Engineer: The target is Conserved domain protein, with this sequence: MKMAKETIYRYSLRTASNCWLGEVILTDSKEFFAMTDWGNFNYCWSIQEDIRKFILHLDEDYFSRKMFQSVSYQCSTKKMEDCCKRFASKVLPALKEAIKKELVNTEE

The starting minibinder is: GEFRYVIRAELRPSADGRMYDAIIRVRQVGGKSEYTVIVPNAYDVELSDNHVFVAVHPDGDPRKNAIVVIRKADLEEAAREAQ

In silico complex, binder last:
Amino acid sequence: MKMAKETIYRYSLRTASNCWLGEVILTDSKEFFAMTDWGNFNYCWSIQEDIRKFILHLDEDYFSRKMFQSVSYQCSTKKMEDCCKRFASKVLPALKEAIKKELVNTEE
Amino acid sequence: GEFRYVIRAELRPSADGRMYDAIIRVRQVGGKSEYTVIVPNAYDVELSDNHVFVAVHPDGDPRKNAIVVIRKADLEEAAREAQ
């Protein structure tokens, strides 16, 4: 039986003005969890590539739709859809920047 | 020699009523007892494929936020050891 190492990536995200946006966890199992001003989001992608590199290529519309799919609310309201759009517009760029910085800092 | 496990989680008001506890229950299929992990000062808990994520207020301070990340494999191992 093969023992696999599992890595957890943690990002504390802030705006350009240094206001807290949220905290994001990514895992080697392609799991995503976010604790943010717009709520908590839990999603798992069925992908083969490094989740960090996958996220770097996502657009906001796709990300927003996946977050909308993931919320455990009873109804698919316009308010929740708009919340997911705001979440994606703020969090995804910040997350991409944090991932880019991490990847640059680990090249040696 | 692999066993199957059922993991479930919920929020319950803490014993002192000030906050919530995340109650994570692990039961081995075919086993007689249930192993329980309690994460205090929680306000959300979610099960993913390989982890349980718990949003907490460290030290019970509502101005502080953190995510406790628990590997399901570690919970299963602890449940097995407790049998």

Analyst: Every structure and binding outcome here is computed, not measured.

Engineer: What does the replacement F53V do in the binder's fourth strand?

Analyst: It is predicted to weaken binding greatly. F53 rests against target I25, E31 and F33, whereas the valine variant has no reliable placement on the target. Valine probably cannot cover the surface that the ring does. The starting design remains our reference, the best so far.

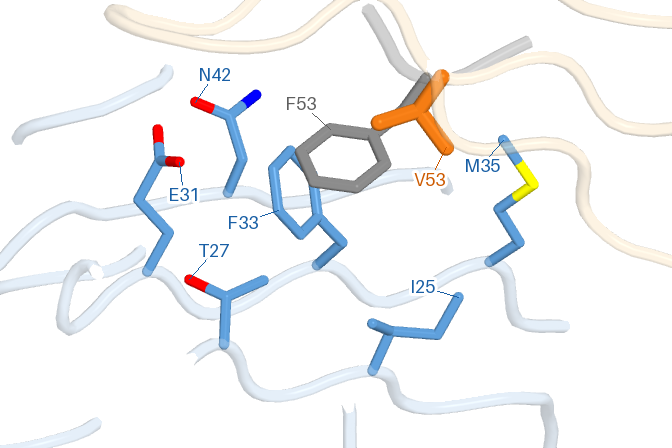
F53V is shown with the old side chain in gray, the new in orange, and target residues including I25, E31 and F33 in blue. Throughout, dashed lines are the polar contacts of just the one model drawn; the description keeps to bonds found in a majority of the models.

Engineer: How about H51F in strand four with A66I in strand five?

Analyst: Predicted binding is much weaker. Binder H51 hydrogen-bonds to target E6 and E31 and touches T27, while binder A66 only grazes target M35. The variant's position is uncertain. Phenylalanine lacks histidine's hydrogen-bonding nitrogens, but either replacement could be responsible.

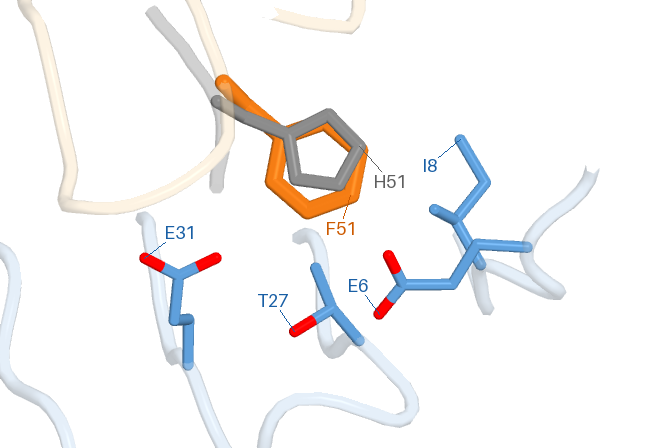
H51F appears beside target E6, I8, T27 and E31.

Engineer: And I67F, in the fifth strand?

Analyst: That is predicted to weaken binding sharply. I67 nestles among target E23, I25, F33 and M35 and makes a backbone hydrogen bond to R10. No dependable complex emerges with phenylalanine, so this site may need a particular shape as well as a nonpolar side chain.

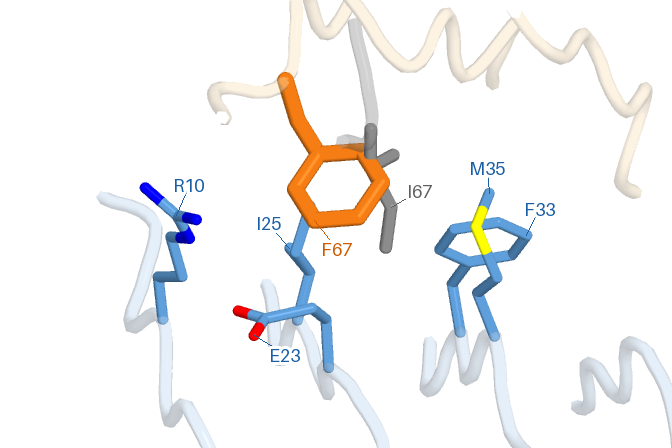
I67F is shown among target R10, E23, I25, F33 and M35.

Engineer: What happens with D44Q and E46W together in strand three?

Analyst: The pair is predicted to weaken binding. Q44 keeps the aspartate's hydrogen bond to target N40 and also reaches F33. W46 still meets target F33 and N42, adding contact with target Y43 and a hydrogen bond to N42. However, binder L47 loses its backbone hydrogen bond to target N42, and binder A55 leaves target M35. The larger side chains may gain local contacts at the expense of their neighbors' fit.

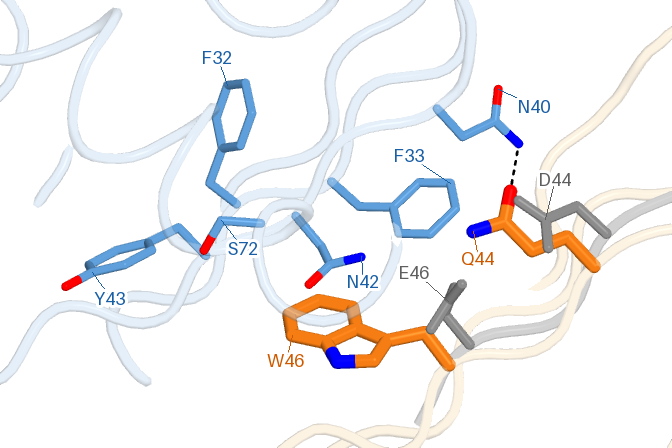
D44Q and E46W appear with target F33, N40, N42 and Y43.

Engineer: What does F53W do?

Analyst: It weakens predicted binding severely. Phenylalanine's fit against target I25, E31 and F33 gives way to an uncertain arrangement. Since smaller valine and larger tryptophan both fare badly, the site seems selective for size and shape.

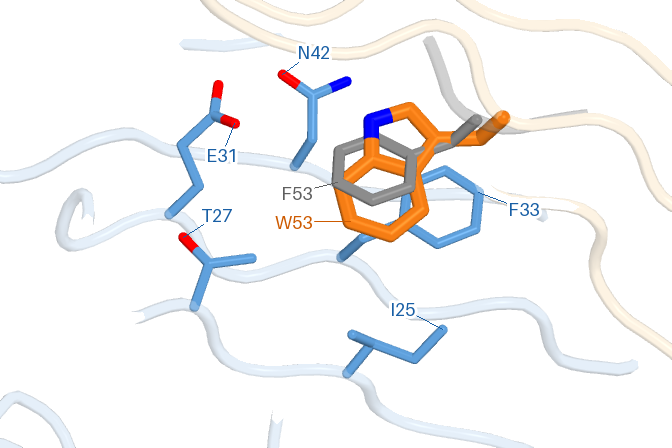
F53W is drawn with target I25, T27, E31, F33 and N42.

Engineer: How does A55W fare, further along that strand?

Analyst: Binding is expected to be far weaker. Alanine's methyl group lies against target M35, and the tryptophan variant cannot be placed reliably. There may be too little room for a double ring.

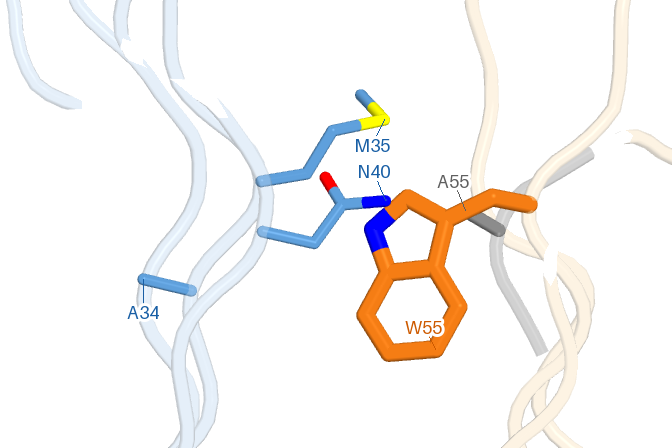
A55W is shown near target A34, M35 and N40.

Engineer: What about two loop replacements, D49L and N65V?

Analyst: Together they are predicted to weaken binding greatly. D49 makes a backbone hydrogen bond to target E31 and touches C44, while binder N65 meets target M35. With no trustworthy structure for the variant, the contacts cannot say which replacement does the damage.

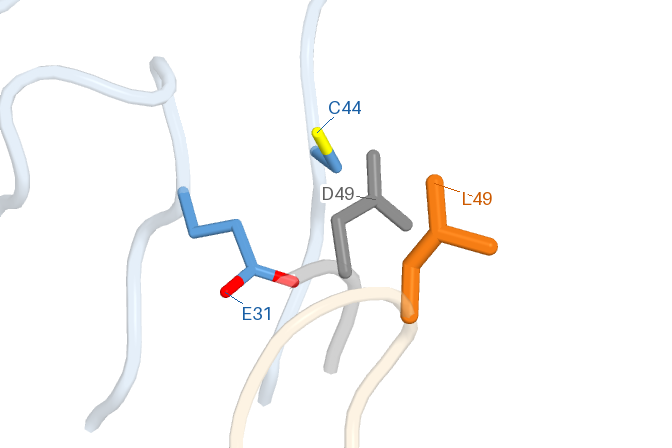
D49L appears beside target E31 and C44.

Engineer: And N65P alone?

Analyst: It is predicted to strengthen binding, and this variant becomes the reference. Asparagine touches only target M35, but proline also reaches W20 and E23, and binder A55 gains contact with target F33. Proline's nonpolar ring plausibly suits the tryptophan and methionine, and its restricted backbone may steady the loop.

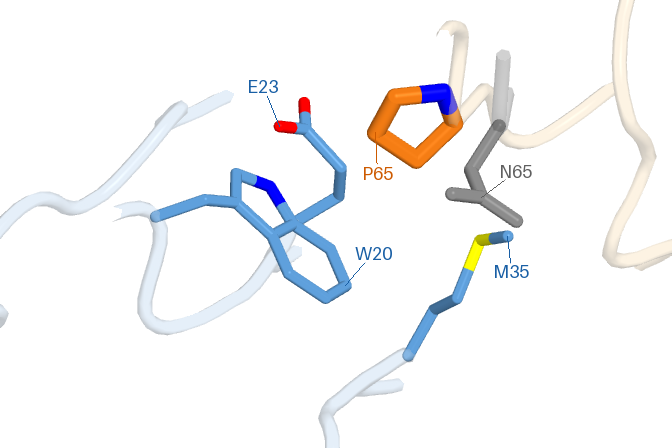
N65P is shown with target W20, E23 and M35.

Engineer: With P65 in place, what does D44H do in strand three?

Analyst: Predicted binding is essentially unchanged, so D44 stays. Histidine lies against target F33 and N40 but gives up the hydrogen bond to N40. Binder E46 gains a hydrogen bond to target N42 as binder L47 loses its backbone one, and binder A55 parts from target F33. The gains and losses seem to cancel.

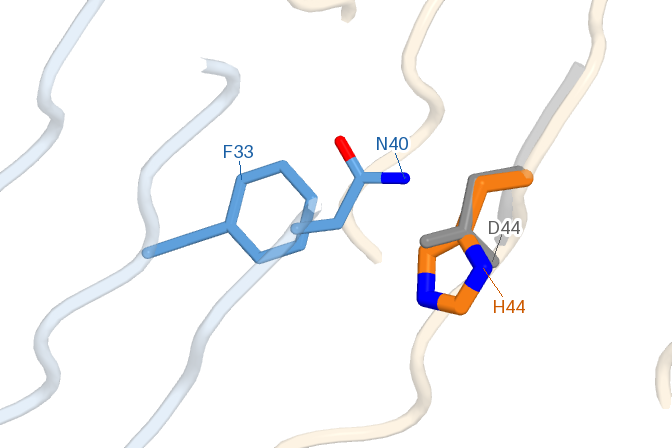
D44H is drawn beside target F33 and N40.

Engineer: How about H51E in strand four?

Analyst: It is predicted to weaken binding drastically. In the reference, H51 touches target E6, T27 and E31, with side-chain and backbone hydrogen bonds to E31. The variant has no well-defined bound position, perhaps because the two target glutamates repel a third.

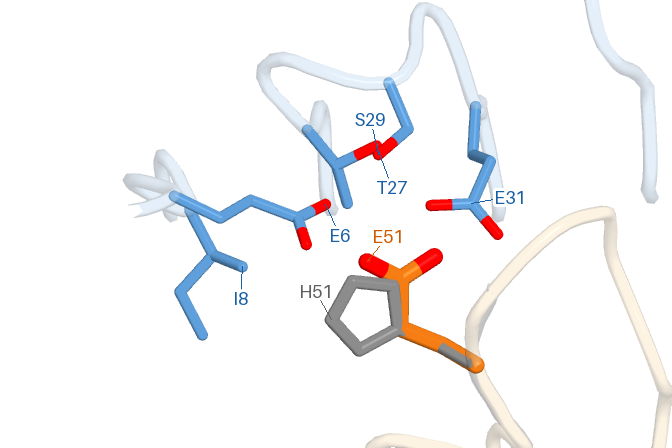
H51E is laid onto the earlier design's pose, near target E6, T27 and E31.

Engineer: What comes of F53I?

Analyst: Modelled binding weakens greatly, leaving no credible docking arrangement. Isoleucine is hydrophobic too, but its branched chain probably cannot reproduce the flat ring's contacts with target I25, T27, E31 and F33.

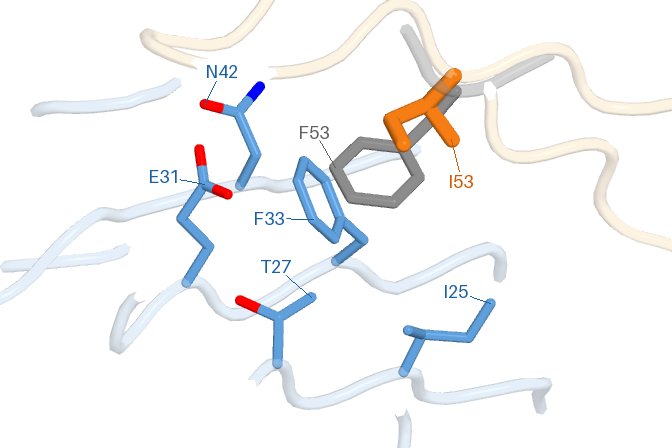
F53I appears among target I25, T27, E31, F33 and N42.

Engineer: And V69F, in strand five?

Analyst: Much weaker binding is predicted. V69 sits against target I8 and I25, a natural match of small branched hydrocarbons. Where the variant would sit is unclear, but a phenyl ring may overcrowd that patch.

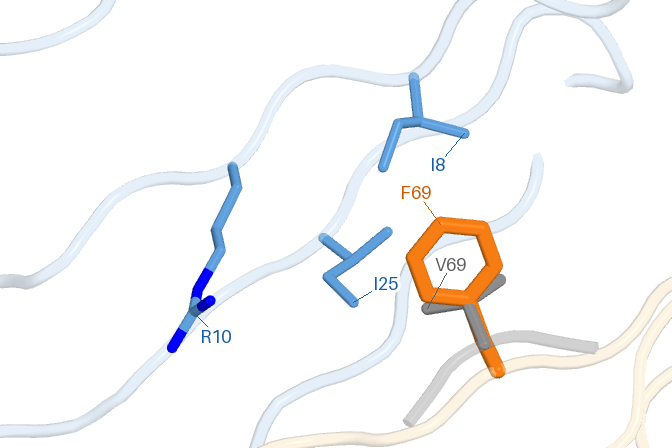
V69F is shown with target I8, R10 and I25.

Engineer: What does H51F do without A66I?

Analyst: On its own it is predicted to weaken binding sharply, and the complex is poorly defined. Histidine hydrogen-bonds to target E31 through its side chain. Neither phenylalanine nor charged glutamate can donate such a bond, which could explain both results.

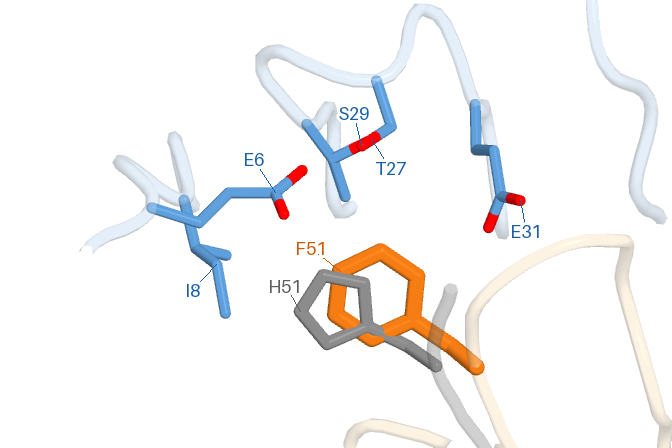
H51F is drawn among target E6, I8, T27, S29 and E31.

Engineer: How do A66L and I67L fare together in strand five?

Analyst: They weaken predicted binding by a wide margin. A66 hardly reaches target M35, whereas binder I67 is closely surrounded by target E23, I25, F33 and M35. The variant yields no reliable contacts to compare. Altered branching at 67 is a plausible cause, but is not isolated.

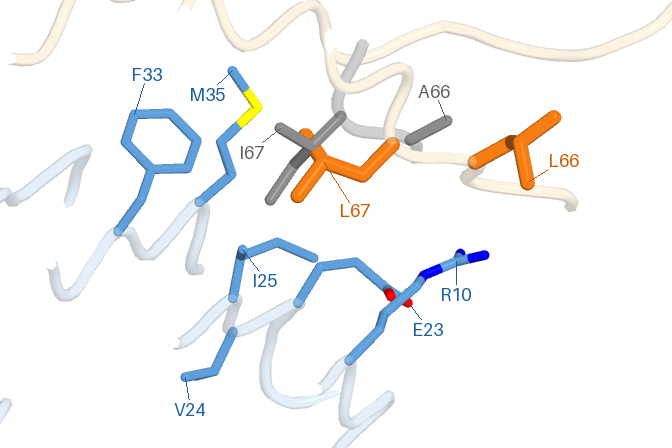
A66L and I67L appear with target R10, E23, I25, F33 and M35.

Engineer: What about D49E in the loop with A66R in strand five?

Analyst: This pair is predicted to strengthen binding, and both join P65 in the reference. E49 keeps the backbone hydrogen bond to target E31 and leans on that residue instead of C44. Binder I67 gains a backbone hydrogen bond to target E23. Yet R66, replacing an alanine that skims target M35, brings a positive charge near target R10, which would normally be unfavorable. Binder A55 also loses target F33, and binder P65 loses target E23. The new backbone bond may help, but the contacts do not clearly explain the gain.

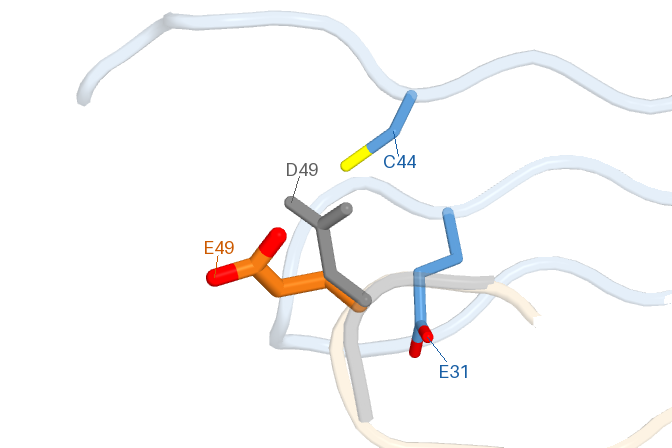
D49E is shown beside target E31 and C44.

Engineer: On that reference, what does F53T do?

Analyst: Binding is predicted to weaken severely, with no convincing fit to the target. Threonine is small and polar, so it likely forfeits much of the ring's packing against target I25, E31 and F33.

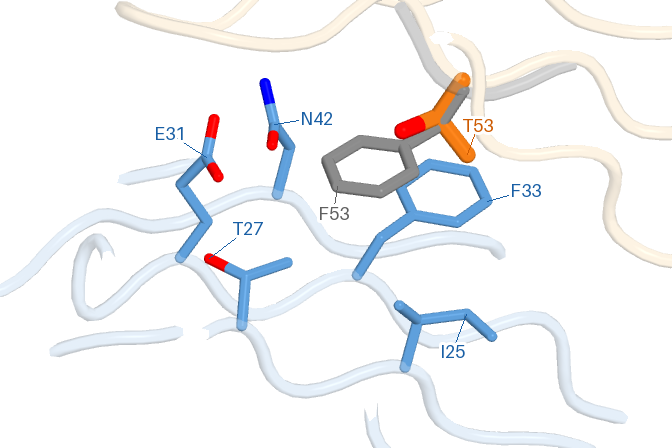
F53T is laid onto the earlier design's pose, beside target I25, E31 and F33.

Engineer: And I67R?

Analyst: The prediction is far weaker binding. I67 has backbone hydrogen bonds to target R10 and E23 and lies against I25, F33 and M35. The variant's placement is unresolved. Despite nearby target E23, a long charged side chain probably fits this largely nonpolar site poorly.

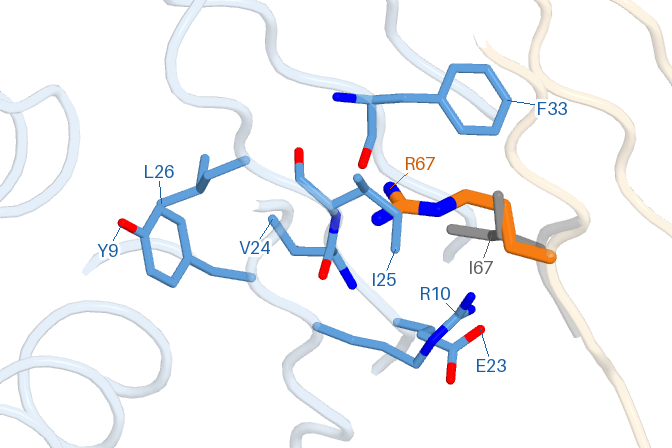
I67R is laid onto the earlier design's pose, among target R10, E23, I25 and F33.

Engineer: What if P65N and R66A restore those two starting residues?

Analyst: That is predicted to weaken binding, so P65 and R66 stay. N65 still touches target W20 and M35, and binder A66 removes the like charge near target R10 while just brushing M35. However, binder I67 loses its backbone hydrogen bond to target E23. Together, P65 and R66 may hold the backbone in a shape that allows this bond.

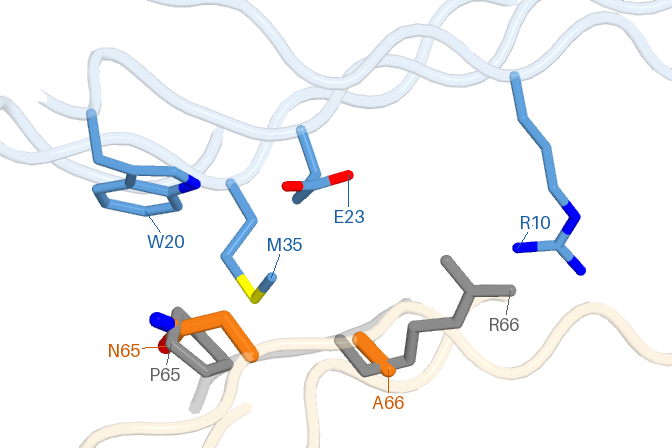
P65N and R66A are drawn with target R10, W20, E23 and M35.

Engineer: How does Y43E fare in the binder's third strand?

Analyst: It is predicted to strengthen binding and is carried into the reference. Tyrosine only rests on target M35, while glutamate keeps that contact and adds a hydrogen bond to N40. Binder A55 regains target F33, and binder H57 now meets target M35. The carboxylate suits asparagine's amide, and the slimmer side chain may let its neighbors settle closer.

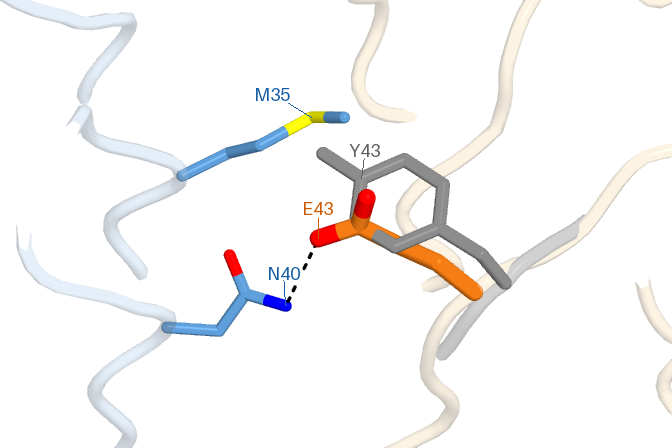
Y43E appears beside target M35 and N40.

Engineer: Which design is best overall?

Analyst: The variant carrying Y43E, D49E, N65P and A66R, which together are predicted to strengthen binding greatly over the start. Its sequence is: GEFRYVIRAELRPSADGRMYDAIIRVRQVGGKSEYTVIVPNAEDVELSENHVFVAVHPDGDPRKPRIVVIRKADLEEAAREAQ

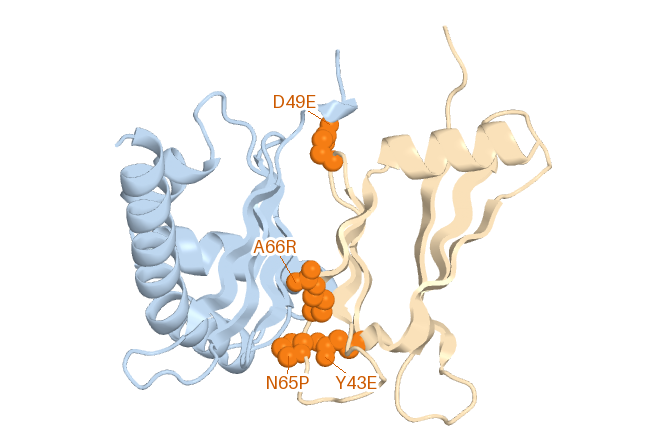
The whole final complex shows the target in pale blue and the binder in pale orange, with side chains that differ from the start as orange spheres.

Engineer: What does this target want from a binder?

Analyst: The predictions favor a closely fitted nonpolar center over target I8, I25, F33 and M35. On the binder, that means phenylalanine at 53, isoleucine at 67, and compact alanine and valine at 55 and 69. Beside it, they favor histidine at 51, which joins binder loop residues 48 to 50 in hydrogen-bonding to target E31.

The predicted gains lie around that center: glutamate at 43 for target N40, proline at 65 against target W20 and M35, and binder E49 with R66, supported only as a pair. Backbone hydrogen bonds from binder L47 to target N42, and from binder I67 to target R10 and E23, also appear worth preserving.

The predictions argue against resizing the side chain at 53, adding large aromatics at 55, 67 or 69, placing arginine at 67, removing the hydrogen-bond donor at 51, or enlarging 44 and 46 together.